Swapping side chains on a minibinder for a cation transport ATPase

The target is a cation transport ATPase from Grimontia hollisae, possibly just one domain of it.

Target sequence: MNANAFIVQRKLTLITPLSKELETALYEHGILKLKQCGNQLILTYDASQHSLTSILSAVEMPLTDSLWQRALRKLYAFKDQNIADGARHEPHCCNKIQTPRRE

Starting binder sequence: SKSILDLLEEILDELEDDIKSSSPDSPESAKLIEMIKELKEVVKEAKKNNASRSELVSKLQKIIRKYKEEGDNGEDFQQLIEIVEEVIEDLQ

Backbone model:
Amino acid sequence: MNANAFIVQRKLTLITPLSKELETALYEHGILKLKQCGNQLILTYDASQHSLTSILSAVEMPLTDSLWQRALRKLYAFKDQNIADGARHEPHCCNKIQTPRRE
Amino acid sequence: SKSILDLLEEILDELEDDIKSSSPDSPESAKLIEMIKELKEVVKEAKKNNASRSELVSKLQKIIRKYKEEGDNGEDFQQLIEIVEEVIEDLQ
Repeated sequence: MNANAFIVQRKLTLITPLSKELETALYEHGILKLKQCGNQLILTYDASQHSLTSILSAVEMPLTDSLWQRALRKLYAFKDQNIADGARHEPHCCNKIQTPRRE
Repeated sequence: SKSILDLLEEILDELEDDIKSSSPDSPESAKLIEMIKELKEVVKEAKKNNASRSELVSKLQKIIRKYKEEGDNGEDFQQLIEIVEEVIEDLQ
């Protein structure tokens, strides 16, 4: 079984509930799991393969727009980039799981 | 090049300026600015002294606990706490 140590959760604040169409689009753009609690949306994804910035560019969501939320997204972008950079420098340490080998 | 501390300091500066320009006289704004200034002081000292990650995390957590214990439950306080907690997570 392959474990992915780069799995992250990011919290977003919604203006309105997420539609089924947008949920589907999120899964199509790399979201592994989503959970909606009130106006909070928690997105789970592999930060070595995706970033919140790229997901939000592809899927237009009804997000609250405030200085607070922009600050939080800057932090998420920073953390996502660090994970992506780390994945390129250490390709074997976090994803090494015994799987059947053909050879 | 830019560290998580540089980013946090930039964010705290922007938040303080916005609060001062929009709602400087409210008790909630004054308390929020007080918290921001405490956070900025910790960040500035950590950068100056090359503080360890664990020492920095401890100081940031103390500030969060202080303001939670004072009953500061407004939406803006919760959002500031969330920003600081995301930084703490990155430091650990």

None of these binders has been made or tested, so every structure and outcome here is computed rather than measured.

1. The first variant combines L7M, E41R and Q79E, and predicted binding goes up. In the binder's first helix, Leu7 lies against the target's Lys74, Leu75 and Phe78, while Met7 keeps Lys74 and Phe78 but leaves Leu75. Position 41, in the second helix, has no lasting hold on the target as either Glu or Arg. In the fourth helix, Glu79 does what Gln79 did, touching the target's Trp68 and hydrogen bonding to its Gln69. Other contacts shift too, with the binder's Lys2 reaching Phe78 and its Ile83 moving from Leu75 to Leu72. No single swap can take the credit, and all three carry forward in the new parent, the design that subsequent variants must beat.

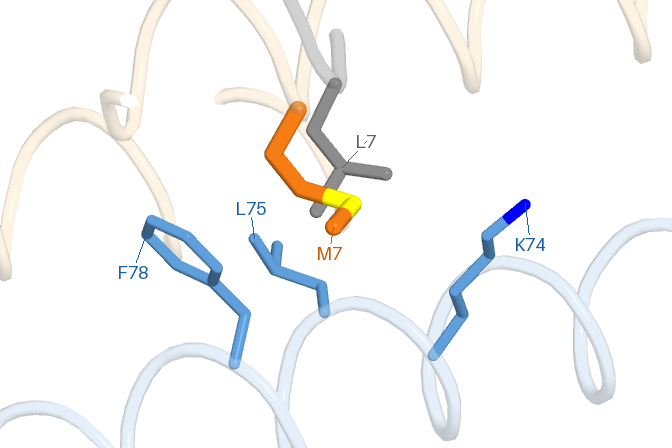
L7M beside the target's Lys74, Leu75 and Phe78, with the old side chain in gray, the new one in orange and target residues in blue. The close-ups each come from a single predicted structure, whose polar contacts are dashed; the text goes by what most predictions agree on, which may be fewer bonds.

2. After I4M, the modelled interface is plausibly about as stable as before. Ile4, near the start of the binder's first helix, rests on the target's Phe78. The longer Met keeps that contact and extends to the target's Leu75. Both side chains are hydrophobic, and the extra reach seems to add little, so the parent keeps Ile4.

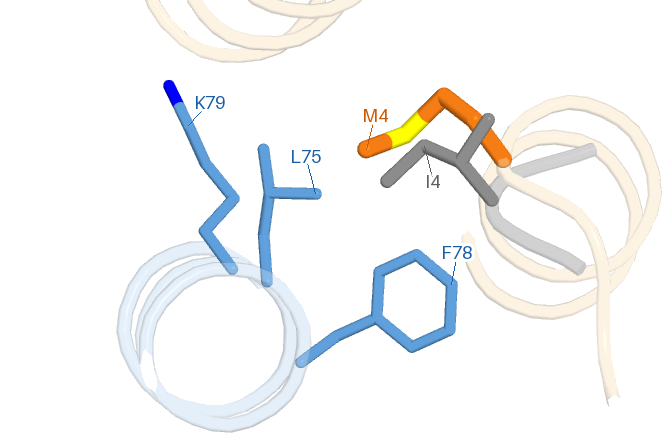
I4M with the target's Leu75, Phe78 and Lys79.

3. Here is the call for M7F: predicted binding is down. Phe7 keeps methionine's contacts with the target's Lys74 and Phe78 and adds Leu75, which looks promising in isolation. But the binder's Glu10 loses its salt bridge to Lys74, and its Ile11 trades Leu75 for Lys74. A rigid ring may disturb neighbors that a flexible Met accommodates. Met7 stays.

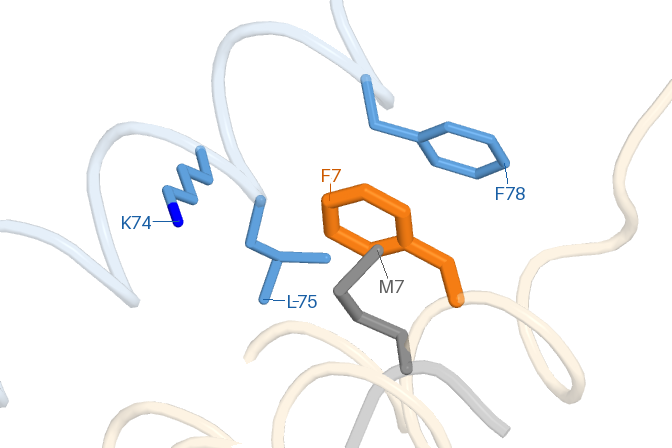
M7F with the target's Lys74, Leu75 and Phe78.

4. Computed for L80W: weaker binding to the target. Leu80, in the binder's fourth helix, is part of a hydrophobic cluster around the target's Trp68. Trp80 still touches that ring, but the binder's Ile19 no longer does, and its Val87 comes away from the target's Leu75. Although the first helix picks up some contacts, the likely reading is that the big indole crowds the cluster. The parent keeps Leu80.

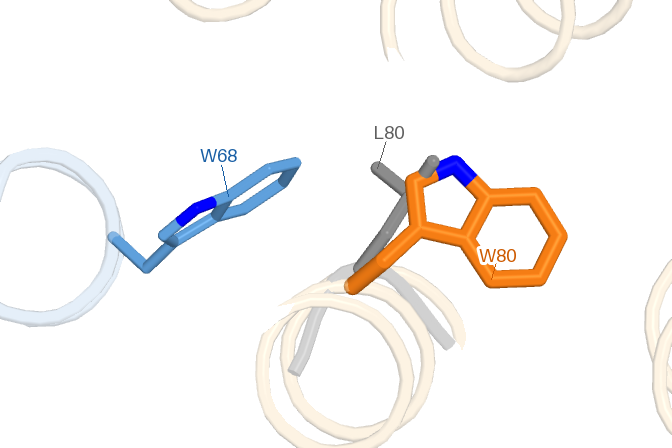
L80W with the target's Trp68.

5. With E86L, the predicted direction of binding is downward. Glu86, further along the binder's fourth helix, lies against the target's Leu75 and Tyr76, hydrogen bonds to Tyr76 and forms a salt bridge with the target's Lys79. Leu keeps the nonpolar contacts and a backbone hydrogen bond with Lys79, but it has no carboxylate for the other interactions. The binder's Asp90 picks up a salt bridge to Lys79, apparently without making up the difference. Glu86 is retained.

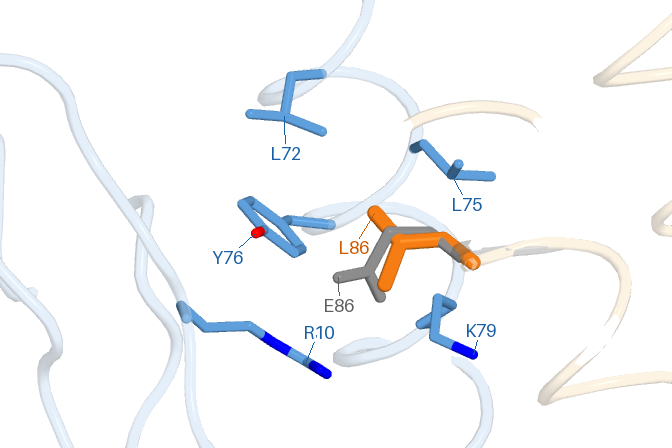
E86L with the target's Arg10, Leu72, Leu75, Tyr76 and Lys79.

6. After E82D, E86K and D90N together, the modelled interface is plausibly far less stable. All three sit in the binder's fourth helix. Glu82 only grazes the target's Lys11, Leu72 and Tyr76, and the shorter Asp falls out of steady contact. Lys86 touches the target's Leu72 and Leu75 but gives up the bonds to Tyr76 and Lys79, while Asn90 only brushes the lysine that Asp90 leaned on. Removing negative charge and adding positive charge near the target's Lys79 is a reasonable suspect, though the swaps cannot be separated here. None is kept.

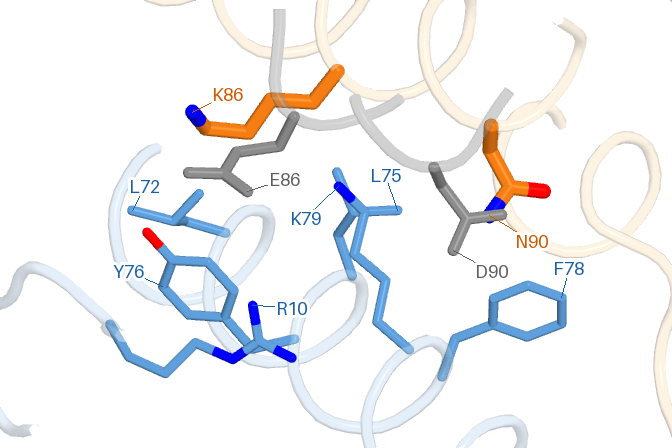
E86K and D90N with the target's Arg10, Leu72, Leu75, Tyr76, Phe78 and Lys79.

7. The call for D76N is that predicted binding is essentially flat. Asp76, early in the binder's fourth helix, sits against the target's Trp68 and hydrogen bonds to it. Asn does the same. It is nearly the same size and still has an oxygen that can accept a hydrogen bond from the indole, which suggests that the negative charge is dispensable. With nothing gained, the parent keeps Asp76.

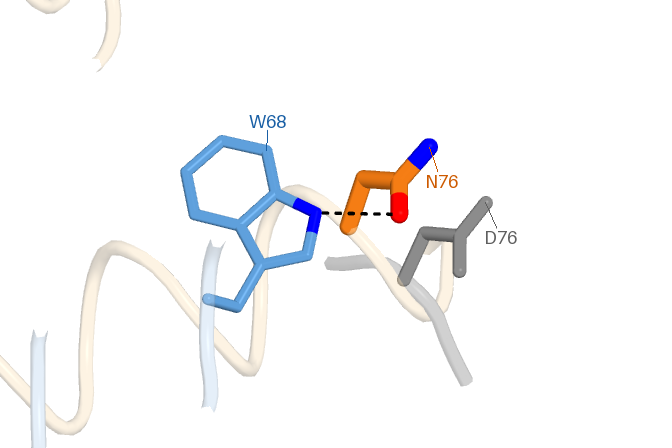
D76N with the target's Trp68.

8. Computed for I83W: much weaker binding to the target. Ile83, in the binder's fourth helix, touches the target's Leu72. Trp keeps that contact, adds Ala71 and even hydrogen bonds to the Ala71 backbone. The cost appears across the interface, where the binder's Lys2 leaves the target's Phe78, Met7 leaves Lys74, and Glu10 loses its salt bridge to that lysine. The bulky ring probably pushes the binder out of its fit, outweighing the local gains. Ile83 stays.

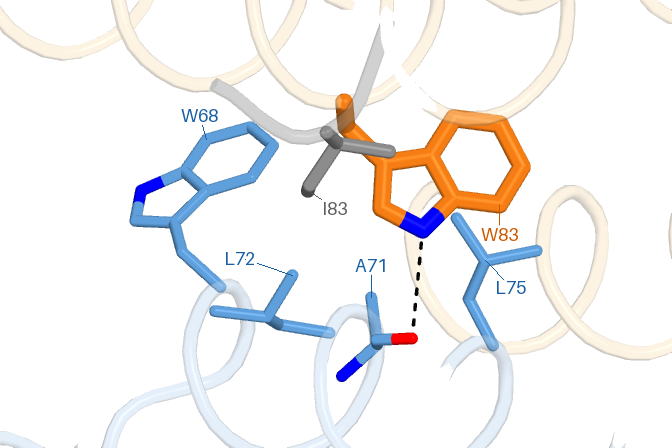
I83W with the target's Trp68, Ala71, Leu72 and Leu75.

9. L15F sends predicted binding sharply downward. Leu15, in the binder's first helix, nestles among the target's Leu67, Trp68 and Ala71. Phe holds on to Leu67 and Trp68 but loses Ala71. The binder's Ile19 and Leu32 also part from Trp68, and the salt bridge from Glu10 to the target's Lys74 goes. New contacts elsewhere on the first helix do not rescue the variant. As at position 80, a larger side chain seems to break up the cluster around Trp68, and the parent keeps its leucine.

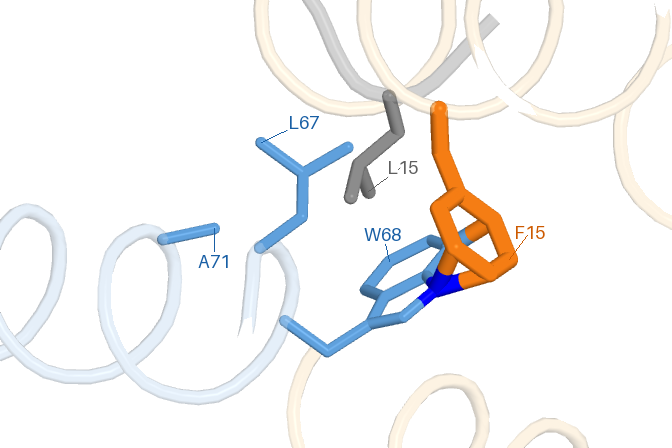
L15F with the target's Leu67, Trp68 and Ala71.

10. With E10T, L32M and E86W, the modelled interface is plausibly less stable. The short, neutral Thr10 cannot form the salt bridge that Glu10 makes with the target's Lys74. Met32, in the binder's second helix, touches the target's Trp68 as Leu32 did. Trp86 lies across the target's Leu75, Tyr76 and Lys79, but without the hydrogen bonds and salt bridge of Glu86. The binder's Asp76 and Glu79 also lose their hydrogen bonds, and Glu89 its salt bridge to Lys79. Added hydrophobic contact seems a poor trade for these polar links, though no one swap can be blamed. The parent is unchanged.

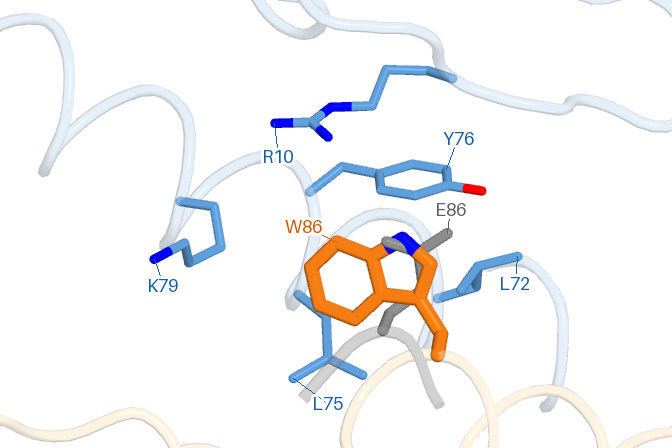
E86W with the target's Arg10, Leu72, Leu75, Tyr76 and Lys79.

11. Here is the call for I4L, L80F and D90G: predicted binding is down by a lot. Leu4 still meets the target's Phe78, and Phe80 still meets its Trp68. Gly90, near the end of the binder's fourth helix, has no side chain to lay against the target's Lys79 and is left just skimming it. Elsewhere, the binder's Met7 and Glu10 let go of Lys74, and Val87 leaves Leu75. Glycine also tends to destabilize helices, but this variant alone cannot say which swap matters most. All three are dropped.

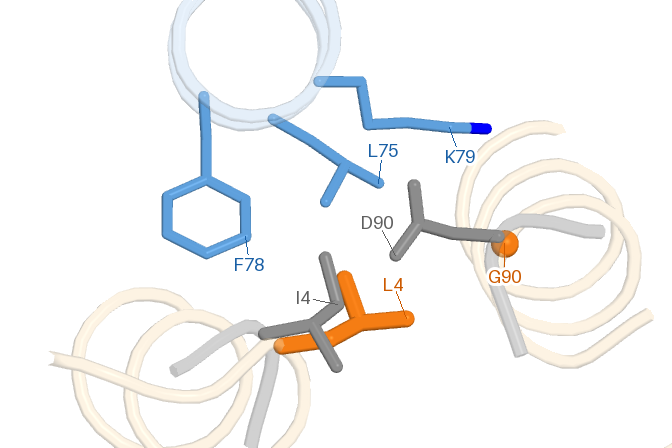
I4L and D90G with the target's Leu75, Phe78 and Lys79.

12. Computed for L80F on its own: weaker binding to the target. Phe touches the target's Trp68 just as Leu does, and nothing else changes, so the contacts do not explain the decline. Both Phe and Trp have now fallen short here, suggesting a space better shaped for leucine than for an aromatic ring. The drop is smaller than in the previous variant, which hints that I4L, D90G or both added to that loss. Leu80 remains.

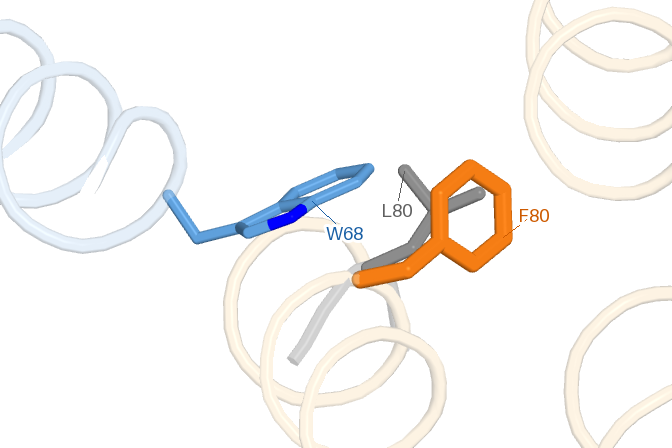
L80F with the target's Trp68.

13. For I19V, the expected direction of binding is downward. Position 19, in the binder's first helix, touches the target's Trp68 with either side chain, but Val is a carbon shorter. The binder's Leu15 loses the target's Ala71, and its Glu79 loses the hydrogen bond to Gln69, while Ile11 and Asp18 gain contacts. Val may leave the site slightly underfilled, so the cluster around Trp68 seems sensitive to shrinking as well as to growth. The parent keeps Ile19.

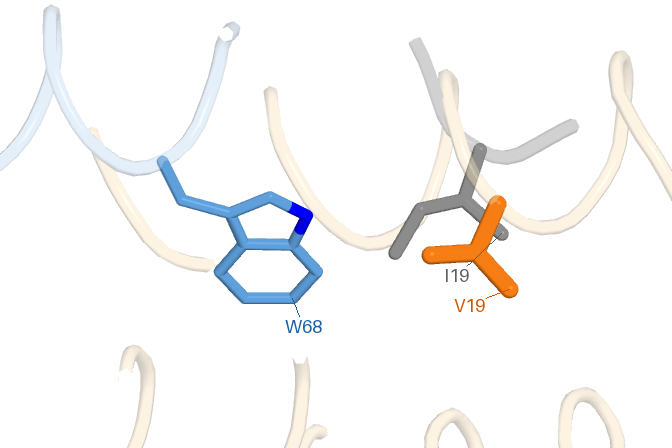
I19V with the target's Trp68.

14. After E82F, the modelled interface is plausibly more stable. Glu82, in the binder's fourth helix, makes only glancing contact with the target's Lys11, Leu72 and Tyr76. Phe settles against Leu72 and against Lys11, which lies on a strand outside the main helical site. A lysine's long hydrocarbon stem can be a good partner for a ring, and this position probably has room to spare. The binder's Asp18 also regains the target's Leu67, while the hydrogen bond from Glu79 to Gln69 is lost. E82F carries forward, making this variant the new parent.

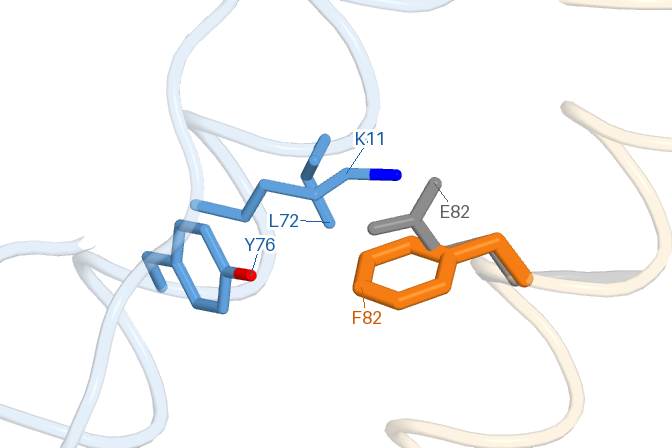
E82F with the target's Lys11, Leu72 and Tyr76.

15. The call for E14Q is that predicted binding is about flat. Glu14, in the binder's first helix, forms a salt bridge with the target's Lys74, and Gln replaces it with a hydrogen bond. A neutral polar partner of the same length appears to be enough, perhaps because the binder's Glu10 still offers that lysine a negative charge. Glu14 stays.

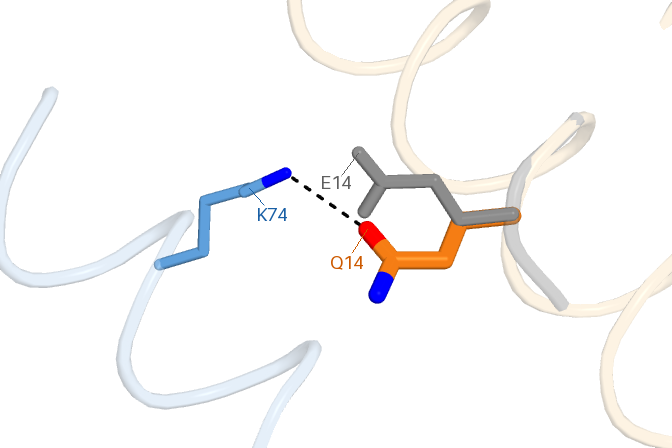
E14Q with the target's Lys74.

16. Computed for D76R: much weaker binding to the target. Arg76 still touches the target's Trp68, but its side chain cannot accept a hydrogen bond as Asp does, and that bond disappears. Other contacts reshuffle, with the binder's Lys2, Ile11 and Leu15 leaving the target's Phe78, Leu75 and Ala71, respectively, as others form. Since neutral Asn was tolerated, the likely trouble is the missing acceptor, the added length or the positive charge. The parent keeps Asp76.

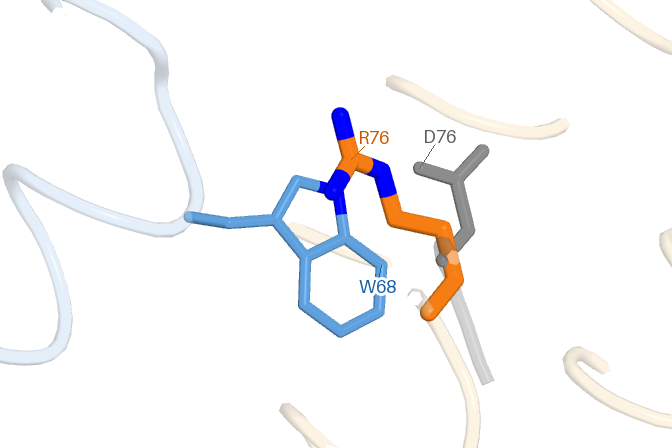
D76R with the target's Trp68.

17. D76N returns, now on the parent carrying Phe82, and predicted binding shows no real movement. Asn again preserves both the contact and the hydrogen bond with the target's Trp68. Set beside Arg, this supports the idea that the position needs a compact acceptor, charged or not. Asp76 is retained.

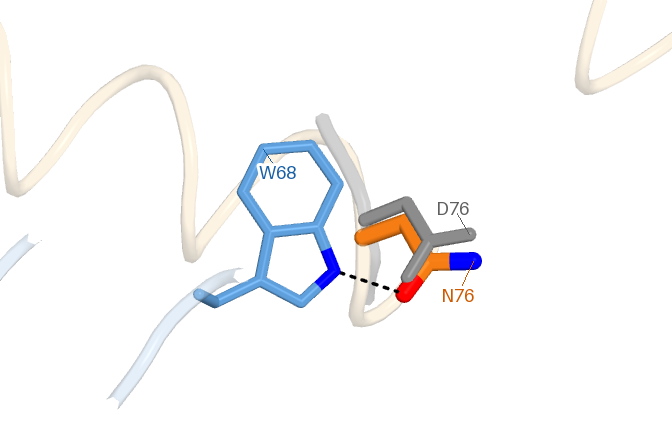
D76N on the Phe82 parent, with the target's Trp68.

18. With I4M on the Phe82 parent, the modelled interface is plausibly as stable as before. Met again adds the target's Leu75 to the Phe78 contact that Ile already makes, and again brings no clear benefit. Either hydrophobic side chain seems to serve, and Ile4 stays.

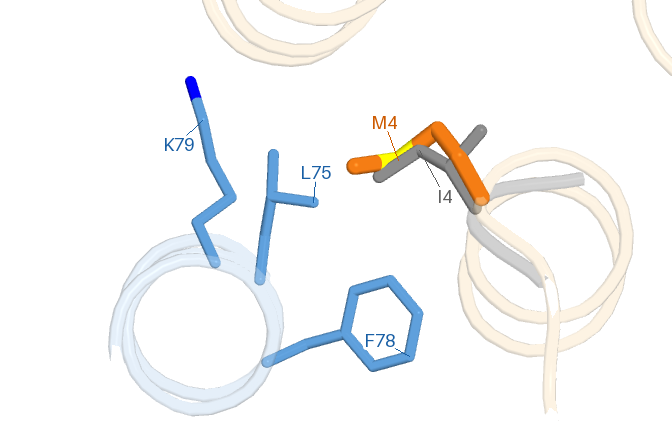
I4M on the Phe82 parent, with the target's Leu75, Phe78 and Lys79.

The best design overall is variant 14, which carries L7M, E41R, Q79E and E82F. Its interface is modelled with confidence, and it is predicted to bind far better than the starting design.

Final binder sequence: SKSILDMLEEILDELEDDIKSSSPDSPESAKLIEMIKELKRVVKEAKKNNASRSELVSKLQKIIRKYKEEGDNGEDFQELIFIVEEVIEDLQ

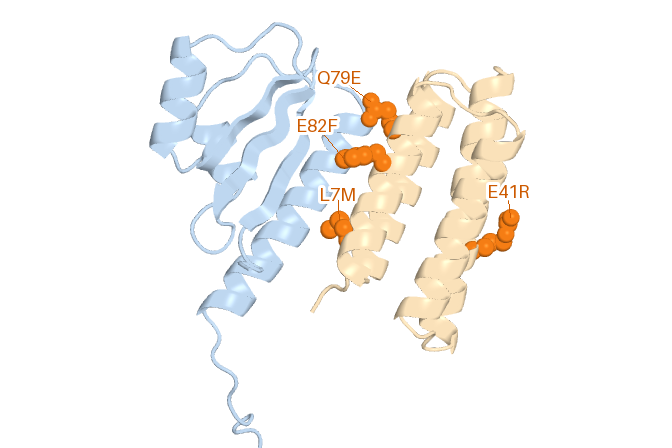
The whole final complex, with the target in pale blue, the binder in pale orange and the side chains that differ from the start as orange spheres.

For this target, the predictions favor a closely fitted pocket around its Trp68, built from the binder's Leu15, Ile19, Leu32 and Leu80, with a small hydrogen bond acceptor, Asp or Asn, at position 76. Further along, the target's Leu72, Leu75 and Phe78 are covered by aliphatic side chains: Ile or Met at binder position 4, Met at 7, Ile at 11 and 83, and Val at 87. The one place where a new aromatic ring is predicted to help is position 82, where Phe turns a marginal contact into a steady one with the target's Lys11 and Leu72.

The models also favor polar partners for the target's Lys74 and Lys79. The binder's Glu10 and Glu14 serve Lys74, with Gln acceptable at 14. Its Glu86, Glu89 and Asp90 gather around Lys79, and Glu86, which also hydrogen bonds to the target's Tyr76, has the clearest support, since every variant replacing it fares worse. On the same computed evidence, avoid aromatic rings at binder positions 7, 15, 80 and 83, trimming Ile19 to Val, Arg at 76, and stripping away the acidic side chains that face the target's Lys79.